# Designing a minibinder for a Swiss Army Knife 2H phosphoesterase domain

The target is the Swiss Army Knife 2H phosphoesterase domain-containing protein from Cyanobacteriota.

Target sequence: MISYSLQITSKLMLLAKGILKYYPLEGESNNIGWLILECDRDLGLYYSWFVQRQLGLRLQHPRLGSHITVVRGEVVENILRWSAYPSRVINFYYSNEIKTNGRYWWLNVYAPCLMSIRQELGLEVKPEYDFHVTIGVWV

Starting binder: MIKLKVTFQGRDLSIEVPEEMNEAEEIAFLKSQALGKKYGLSKEESAELHELFMKELLEAANKRNEQ

The predicted pose of the binder on its target:
Amino acid sequence: MISYSLQITSKLMLLAKGILKYYPLEGESNNIGWLILECDRDLGLYYSWFVQRQLGLRLQHPRLGSHITVVRGEVVENILRWSAYPSRVINFYYSNEIKTNGRYWWLNVYAPCLMSIRQELGLEVKPEYDFHVTIGVWV
Amino acid sequence: MIKLKVTFQGRDLSIEVPEEMNEAEEIAFLKSQALGKKYGLSKEESAELHELFMKELLEAANKRNEQ
């Protein structure tokens, strides 16, 4: 896949925080997980505004706002740890280098606490596409 | 390879990780668990050690990018 990058100034890794939100387990065996880290709404807005200003592209914002998907549609092996950290504040780092494949626009995320939470659930320590914050979708 | 050094619970610890950030994060996780087993750390302490190594990695990346 060919990707492009856009950055505001210097490439930097920036510290932010979010709040864990567990959705109820789903599926026929009640073991399909959906877990997000809710981020500051303004995080996505600032970078979406920069894309619009620099390239003239108007992005649709994610319906859930700025967030990091921790678990989506995966079988949770250790369901006893589901909802272990309700509303916990988690620190994460993100790169200010705006990434895109033309349609989806995102920031790369590095989040050791989320890796630990996934391991507790019996999952691989990173999701398939690595942690990220989607800032918008061009439609 | 990037050499990361931290002081944790009075010990000076170091690991080496690749330059690619996603791979480096995974290697730091694994090496923190290995150090945790070596020194009898709890799971929480090993996770804290991983966070310290990641902080050093990201600070080193920021310093490099400013140059």

All structures and binding effects here are computed, not measured.

## Candidate 1

Problem: Against the starting binder, our first incumbent, is E26->D/Q33->M/A47->G better, worse or a tie?

Solution: Predicted to be far worse. In the binder's first helix, E26 rests against target K126 and Q33 hydrogen-bonds to target Q119; in its second, A47 grazes target S116. Aspartate shortens the reach, methionine gives up the amide, and glycine can loosen a helix. No reliable complex emerges, and any of these could be responsible.

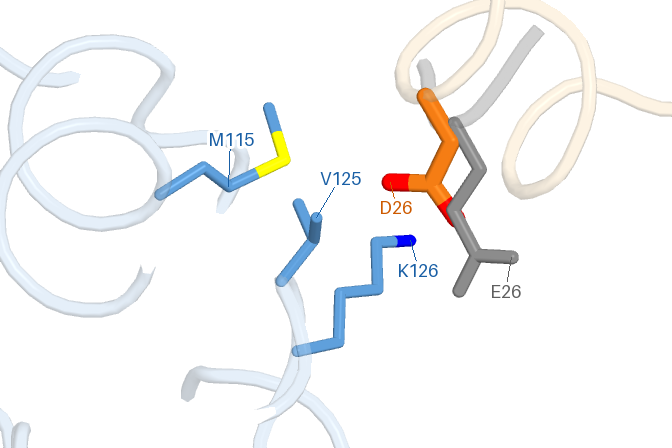
E26->D beside target M115, V125 and K126, with the old side chain gray, the new one orange and target residues blue. The close-ups each come from a single predicted structure, whose polar contacts are dashed; the text counts only contacts that most of the models share.

## Candidate 2

Problem: After L58->W/N62->L/E66->W, does the binder bind more or less avidly?

Solution: Far less avidly, the prediction suggests. Binder L58 sits against target M13, Y93 and Y110, N62 hydrogen-bonds to the target's M13 backbone, and E66 skims target L12. The variant's placement is uncertain, but tryptophan may crowd position 58, and leucine's side chain cannot hydrogen-bond.

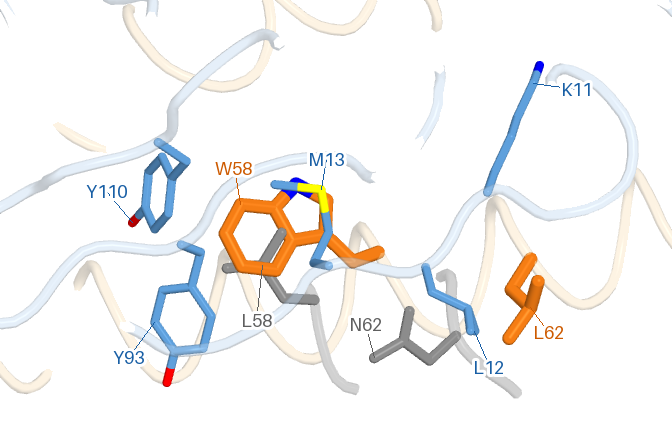
L58->W/N62->L among target K11, L12, M13, Y93 and Y110.

## Candidate 3

Problem: How would you rate E25->K as a change to binding?

Solution: Very harmful, by prediction. Binder E25 lies against target Y110 and M115, hydrogen-bonds to the A111 backbone and forms a salt bridge with K126. Lysine yields no dependable complex, plausibly because it puts a positive charge beside the target's own lysine.

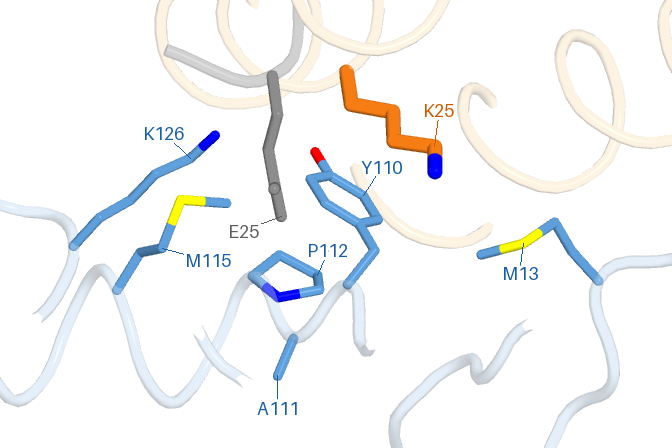
E25->K near target Y110, A111, M115 and K126.

## Candidate 4

Problem: Which tag fits A47->I/N65->Y: better, worse or tie?

Solution: Worse, as modelled. Binder A47 only brushes target S116, while N65 leans on target K11 and hydrogen-bonds to its backbone. Both substitutions add bulk, which may fit poorly, but without a clear bound structure neither can be singled out.

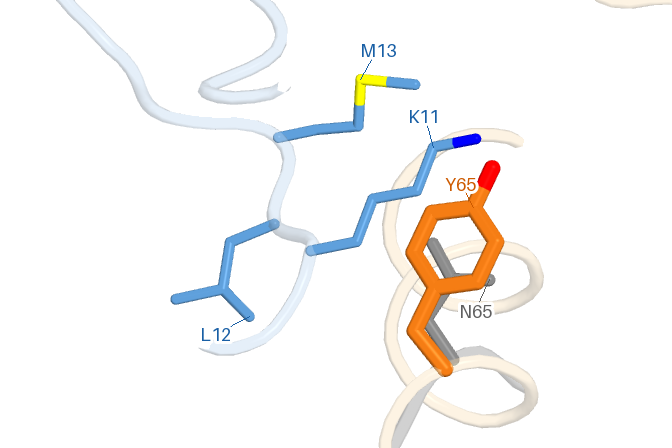
N65->Y beside target K11, L12 and M13.

## Candidate 5

Problem: Does F29->S make the binder hold on more or less avidly?

Solution: Much less avidly, we predict. Binder F29 spreads its ring across target M115, Q119 and V125. Small, polar serine probably cannot cover this largely hydrophobic patch, and the variant finds no convincing position.

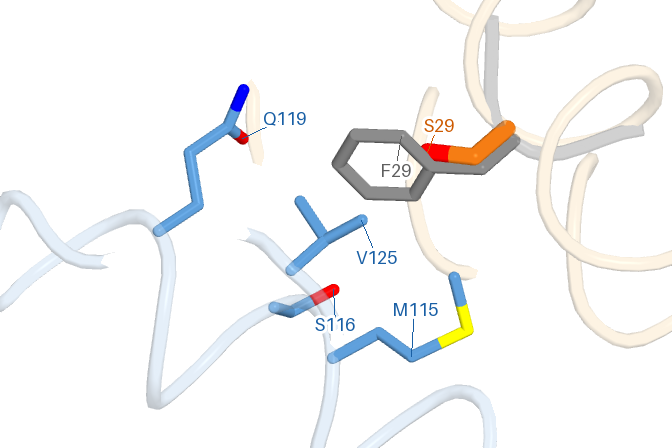
F29->S laid onto the incumbent's pose, with target M115, S116, Q119 and V125.

## Candidate 6

Problem: How does E66->G rate as a modification?

Solution: Predicted to be about neutral. Binder E66 hardly reaches target L12, and glycine makes no lasting contact. There seems little to lose at this end of the helix, and the incumbent stays.

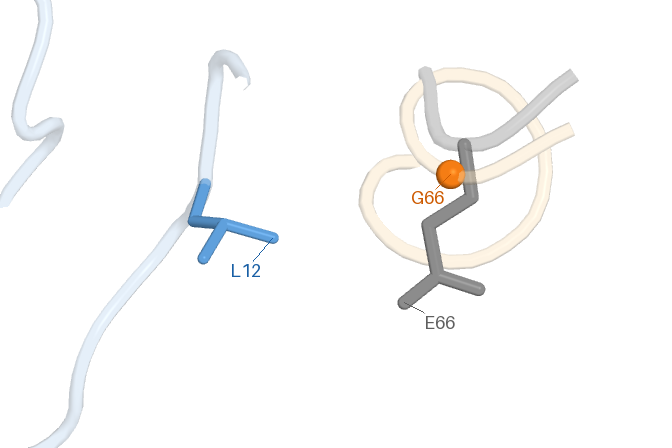
E66->G near target L12.

## Candidate 7

Problem: Is M54->Y/N65->F better, worse or a tie?

Solution: Far worse in the computation, with no trustworthy complex. Binder M54 rests on target P112, where a rigid ring bearing a hydroxyl may be awkward. Phenylalanine also removes the amide of binder N65, a hydrogen-bonding partner of the target's K11 backbone. Either change could matter.

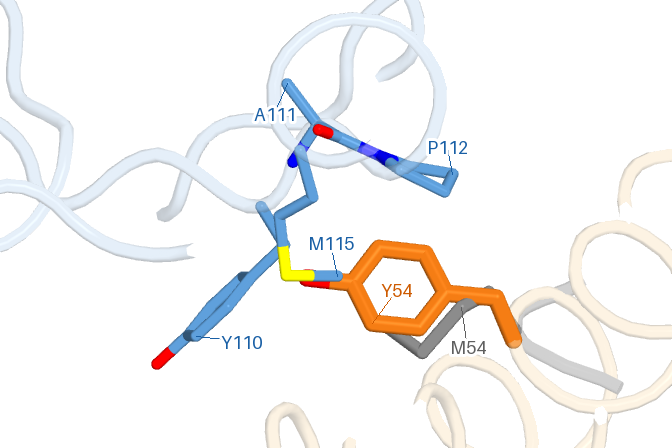
M54->Y beside target Y110, A111, P112 and M115.

## Candidate 8

Problem: After K55->Q, is binding more or less avid?

Solution: Less avid, according to the prediction. Binder K55 only grazes target Y93, and the glutamine variant cannot be placed reliably. The contacts do not explain this loss.

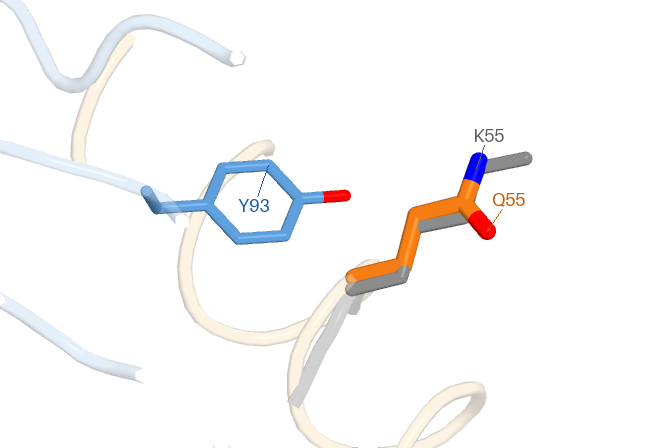
K55->Q near target Y93.

## Candidate 9

Problem: What rating would you give E25->K/F29->Y/E51->K?

Solution: Very harmful, as computed, leaving no clear binding mode. Lysine again replaces the salt-bridge partner of target K126, a substitution damaging enough alone. It masks any effect of adding a hydroxyl to binder F29, beside target M115, or reversing the charge of binder E51, against target P112 and C113.

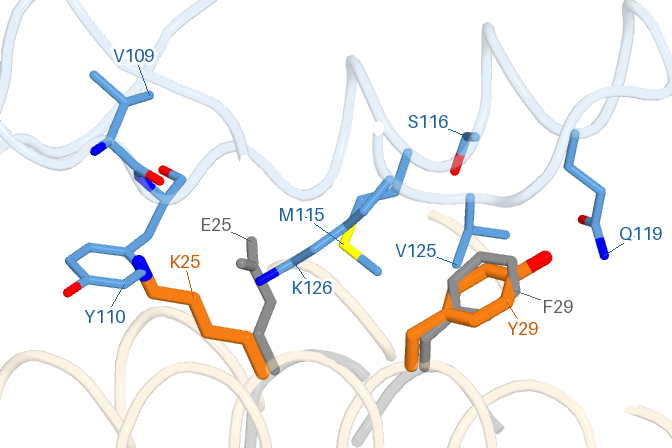
E25->K/F29->Y laid onto the incumbent's pose, with target Y110, M115, Q119, V125 and K126.

## Candidate 10

Problem: Would you tag M54->F better, worse or tie?

Solution: A predicted tie. Phenylalanine keeps methionine's contact with target P112 and adds Y93 and Y110, while binder F29 reaches target S116. However, binder H50 loses target M115, and binder E51 loses target P112 and C113. The gains and losses may cancel, and the incumbent stays.

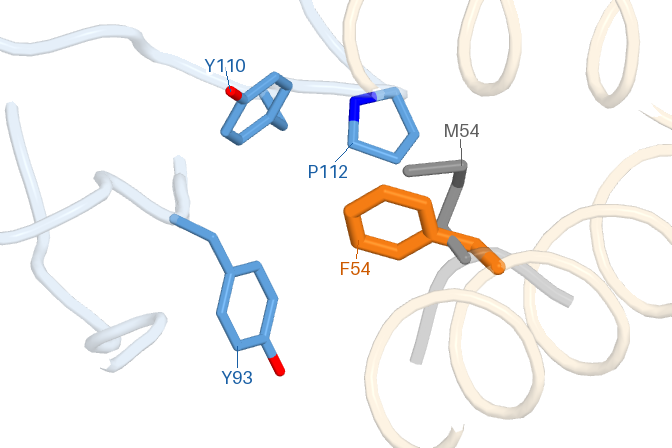
M54->F among target Y93, Y110 and P112.

## Candidate 11

Problem: With L58->V, does the binder bind more or less avidly?

Solution: Far more avidly, by prediction. Leucine touches target M13, Y93 and Y110, whereas valine keeps only M13 and Y93. A lost contact does not itself explain a gain, but a compact hydrophobic side chain may let the second helix settle more comfortably. This candidate becomes the incumbent.

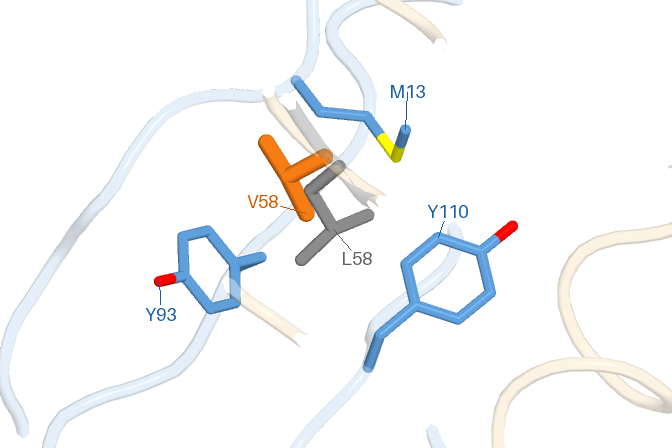
L58->V among target M13, Y93 and Y110.

## Candidate 12

Problem: How would you rate E25->S/A47->N/E66->Q?

Solution: Beneficial, as modelled. Serine gives up the salt bridge to target K126 and the hydrogen bond to A111, but binder N47 now hydrogen-bonds to target S116 and binder Q66 rests on target L12. Binder E26 and F29 gain contact with target V125 and S116 respectively, while binder H50 and E51 lose target M115 and C113. Credit cannot be divided, and all three substitutions enter the incumbent.

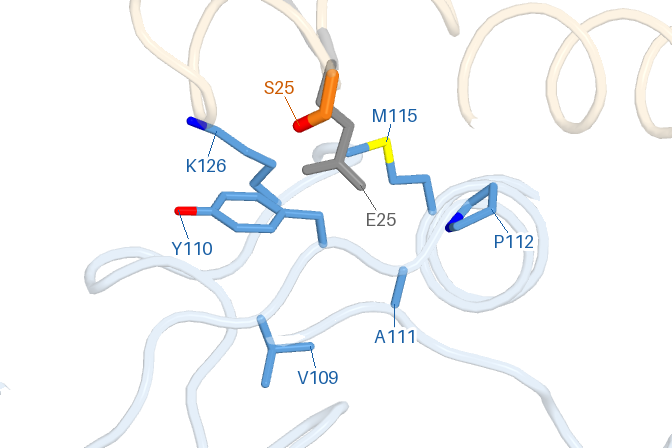
E25->S near target Y110, A111, M115 and K126.

## Candidate 13

Problem: Better, worse or tie for K55->E?

Solution: Roughly a tie in the prediction, so K55 stays. Either side chain merely skims target Y93. Binder M21 loses target M13, and binder K43 loses its salt bridge to target E120, at no evident cost. The earlier glutamine result is therefore hard to attribute simply to lost positive charge.

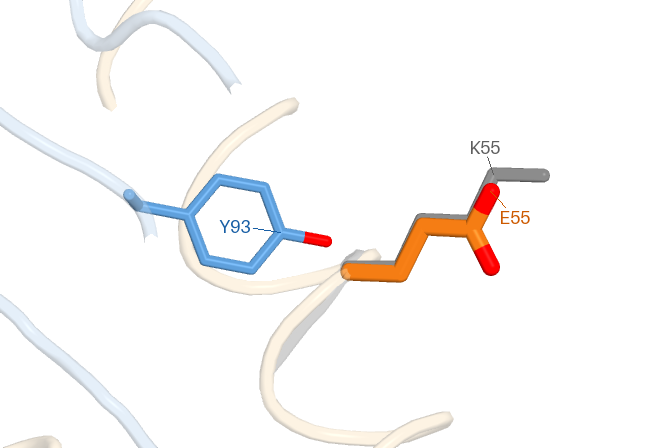
K55->E near target Y93.

## Candidate 14

Problem: After N22->P/V58->L/N65->K, is the target bound more or less avidly?

Solution: Far less avidly, the computation suggests, with no reliable complex. Restoring leucine undoes a large gain beside target M13 and Y93, making it a likely contributor. Proline at binder position 22, by target D130, and lysine at 65, by the positively charged target K11, may add to the cost.

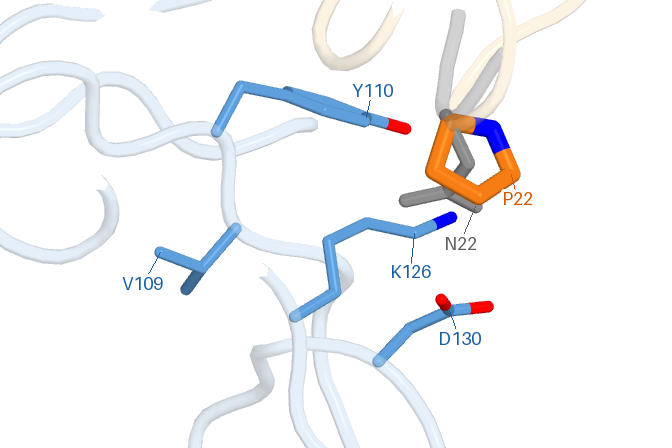
N22->P laid onto the incumbent's pose, with target V109, Y110, K126 and D130.

## Candidate 15

Problem: How does M21->A/E26->V rate for binding?

Solution: Predicted to be very harmful. Alanine still touches target M13 and Y110, though it offers less surface than methionine. Valine stays against target K126 but loses glutamate's salt bridge and its contact with target V125. Binder N22 gains a hydrogen bond to target D130, while binder N62 stops packing against target M13. The lost charge pair is a plausible cause, though not isolated.

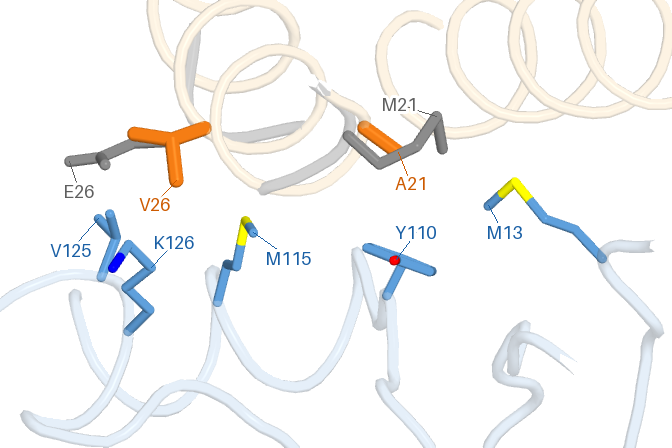
M21->A/E26->V with target M13, Y110, M115, V125 and K126.

## Candidate 16

Problem: Which tag suits F29->L/K55->L/N65->L: better, worse or tie?

Solution: Far worse, by prediction, and its placement is unresolved. Binder F29 now spans target M115, S116, Q119 and V125, a surface leucine may cover poorly. The other substitutions remove polar groups beside target Y93 and K11 and may share the blame.

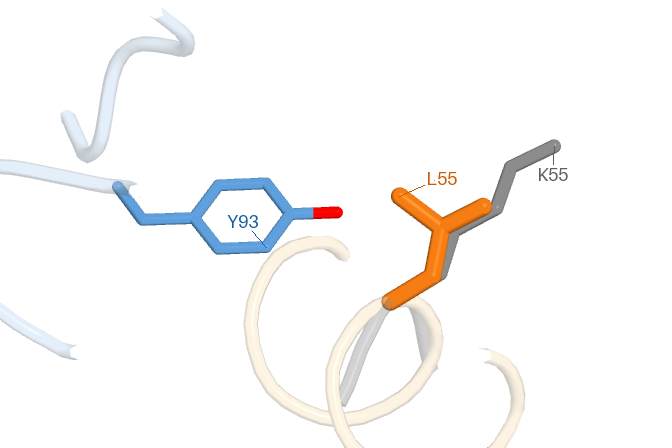
K55->L laid onto the incumbent's pose, near target Y93.

## Candidate 17

Problem: Does E26->D/N62->L bind more or less avidly?

Solution: Much less avidly, as modelled. Aspartate keeps the charge of binder E26 but may fall short of target K126 and V125. Leucine removes the amide of binder N62, which hydrogen-bonds to the target's M13 backbone. With no dependable structure, both explanations remain inferences.

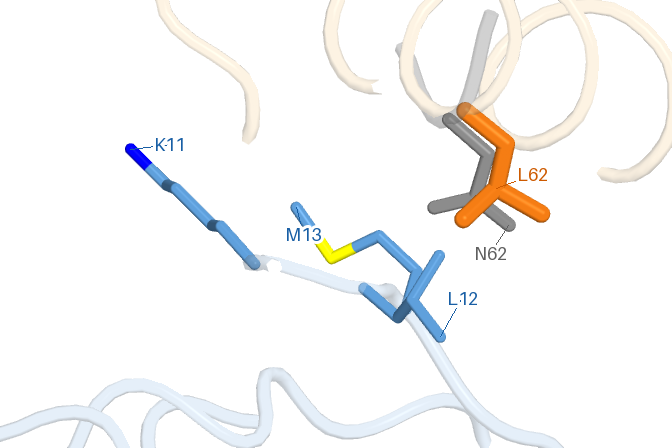
N62->L laid onto the incumbent's pose, beside target K11, L12 and M13.

## Candidate 18

Problem: What rating does N65->W earn?

Solution: Harmful, in the prediction. In the incumbent, N65 touches only target K11, while tryptophan extends over K11, L12 and M13. The wider contact does not explain the decline; perhaps this loop suits a small polar neighbor better.

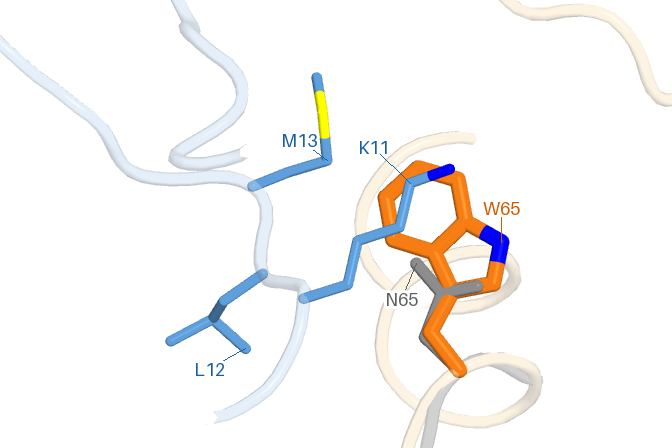
N65->W beside target K11, L12 and M13.

## Candidate 19

Problem: Is S25->M/H50->S better, worse or a tie?

Solution: Predicted to be better. Binder S25 only brushes target Y110 and M115, whereas methionine nestles against Y110, A111, P112 and M115. Serine at binder position 50 retains little of histidine's contact with target P112. Binder E26 also reaches target M115, and binder N22 and E51 gain hydrogen bonds to target D130 and the C113 backbone respectively. Hydrophobic filling at position 25 may help, though neither substitution is tested alone. Both are kept.

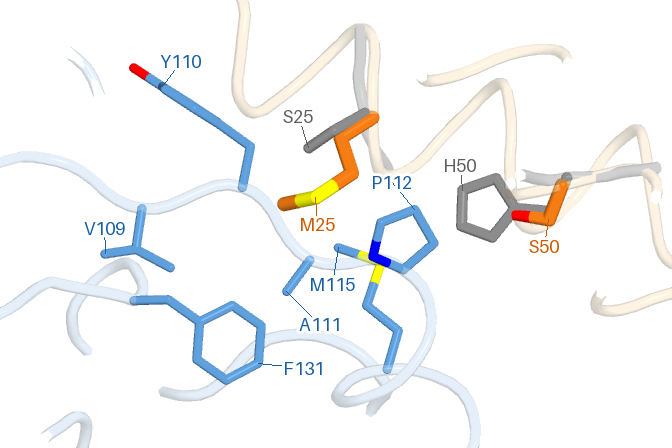
S25->M/H50->S among target Y110, A111, P112 and M115.

## What the predictions favor

Candidate 19 is the best overall, carrying E25->M/A47->N/H50->S/L58->V/E66->Q relative to the start. It is predicted to bind far better than the starting binder, with a confidently modelled interface.

Final binder: MIKLKVTFQGRDLSIEVPEEMNEAMEIAFLKSQALGKKYGLSKEESNELSELFMKELVEAANKRNQQ

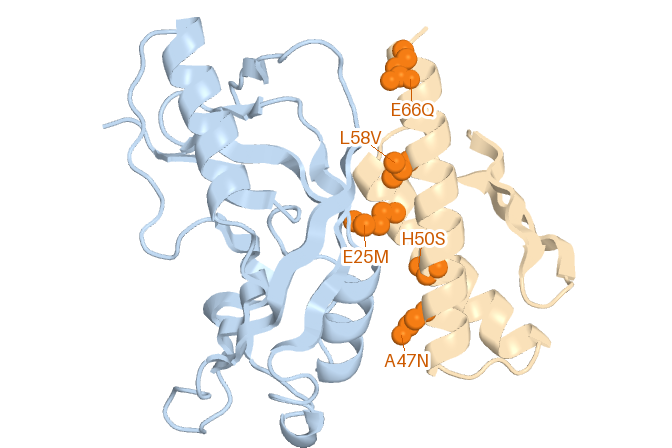
The final complex, with the target pale blue, the binder pale orange and side chains that differ from the start as orange spheres.

On the binder's first helix, the predictions favor hydrophobic cover around target Y110 and M115: phenylalanine at 29 and, on evidence from combined substitutions, methionines at 21 and 25. Beside them, binder E26 pairs with target K126, and binder N22 hydrogen-bonds to target D130.

On the second helix, the clearest preference is compact valine at 58, against target M13 and Y93. Position 54 accepts methionine or phenylalanine over target P112. The favored design also keeps K43 opposite target E120, with asparagines at 47, 62 and 65 hydrogen-bonding to target S116 and the M13 and K11 backbones.

The predictions disfavor lysine at binder position 25, serine at 29, glutamine at 55, leucine at 58 and tryptophan at 65. Every combination replacing binder E26 or N62 also fares poorly. Overall, they favor side chains sized to their site over added bulk, with the surrounding polar partners preserved.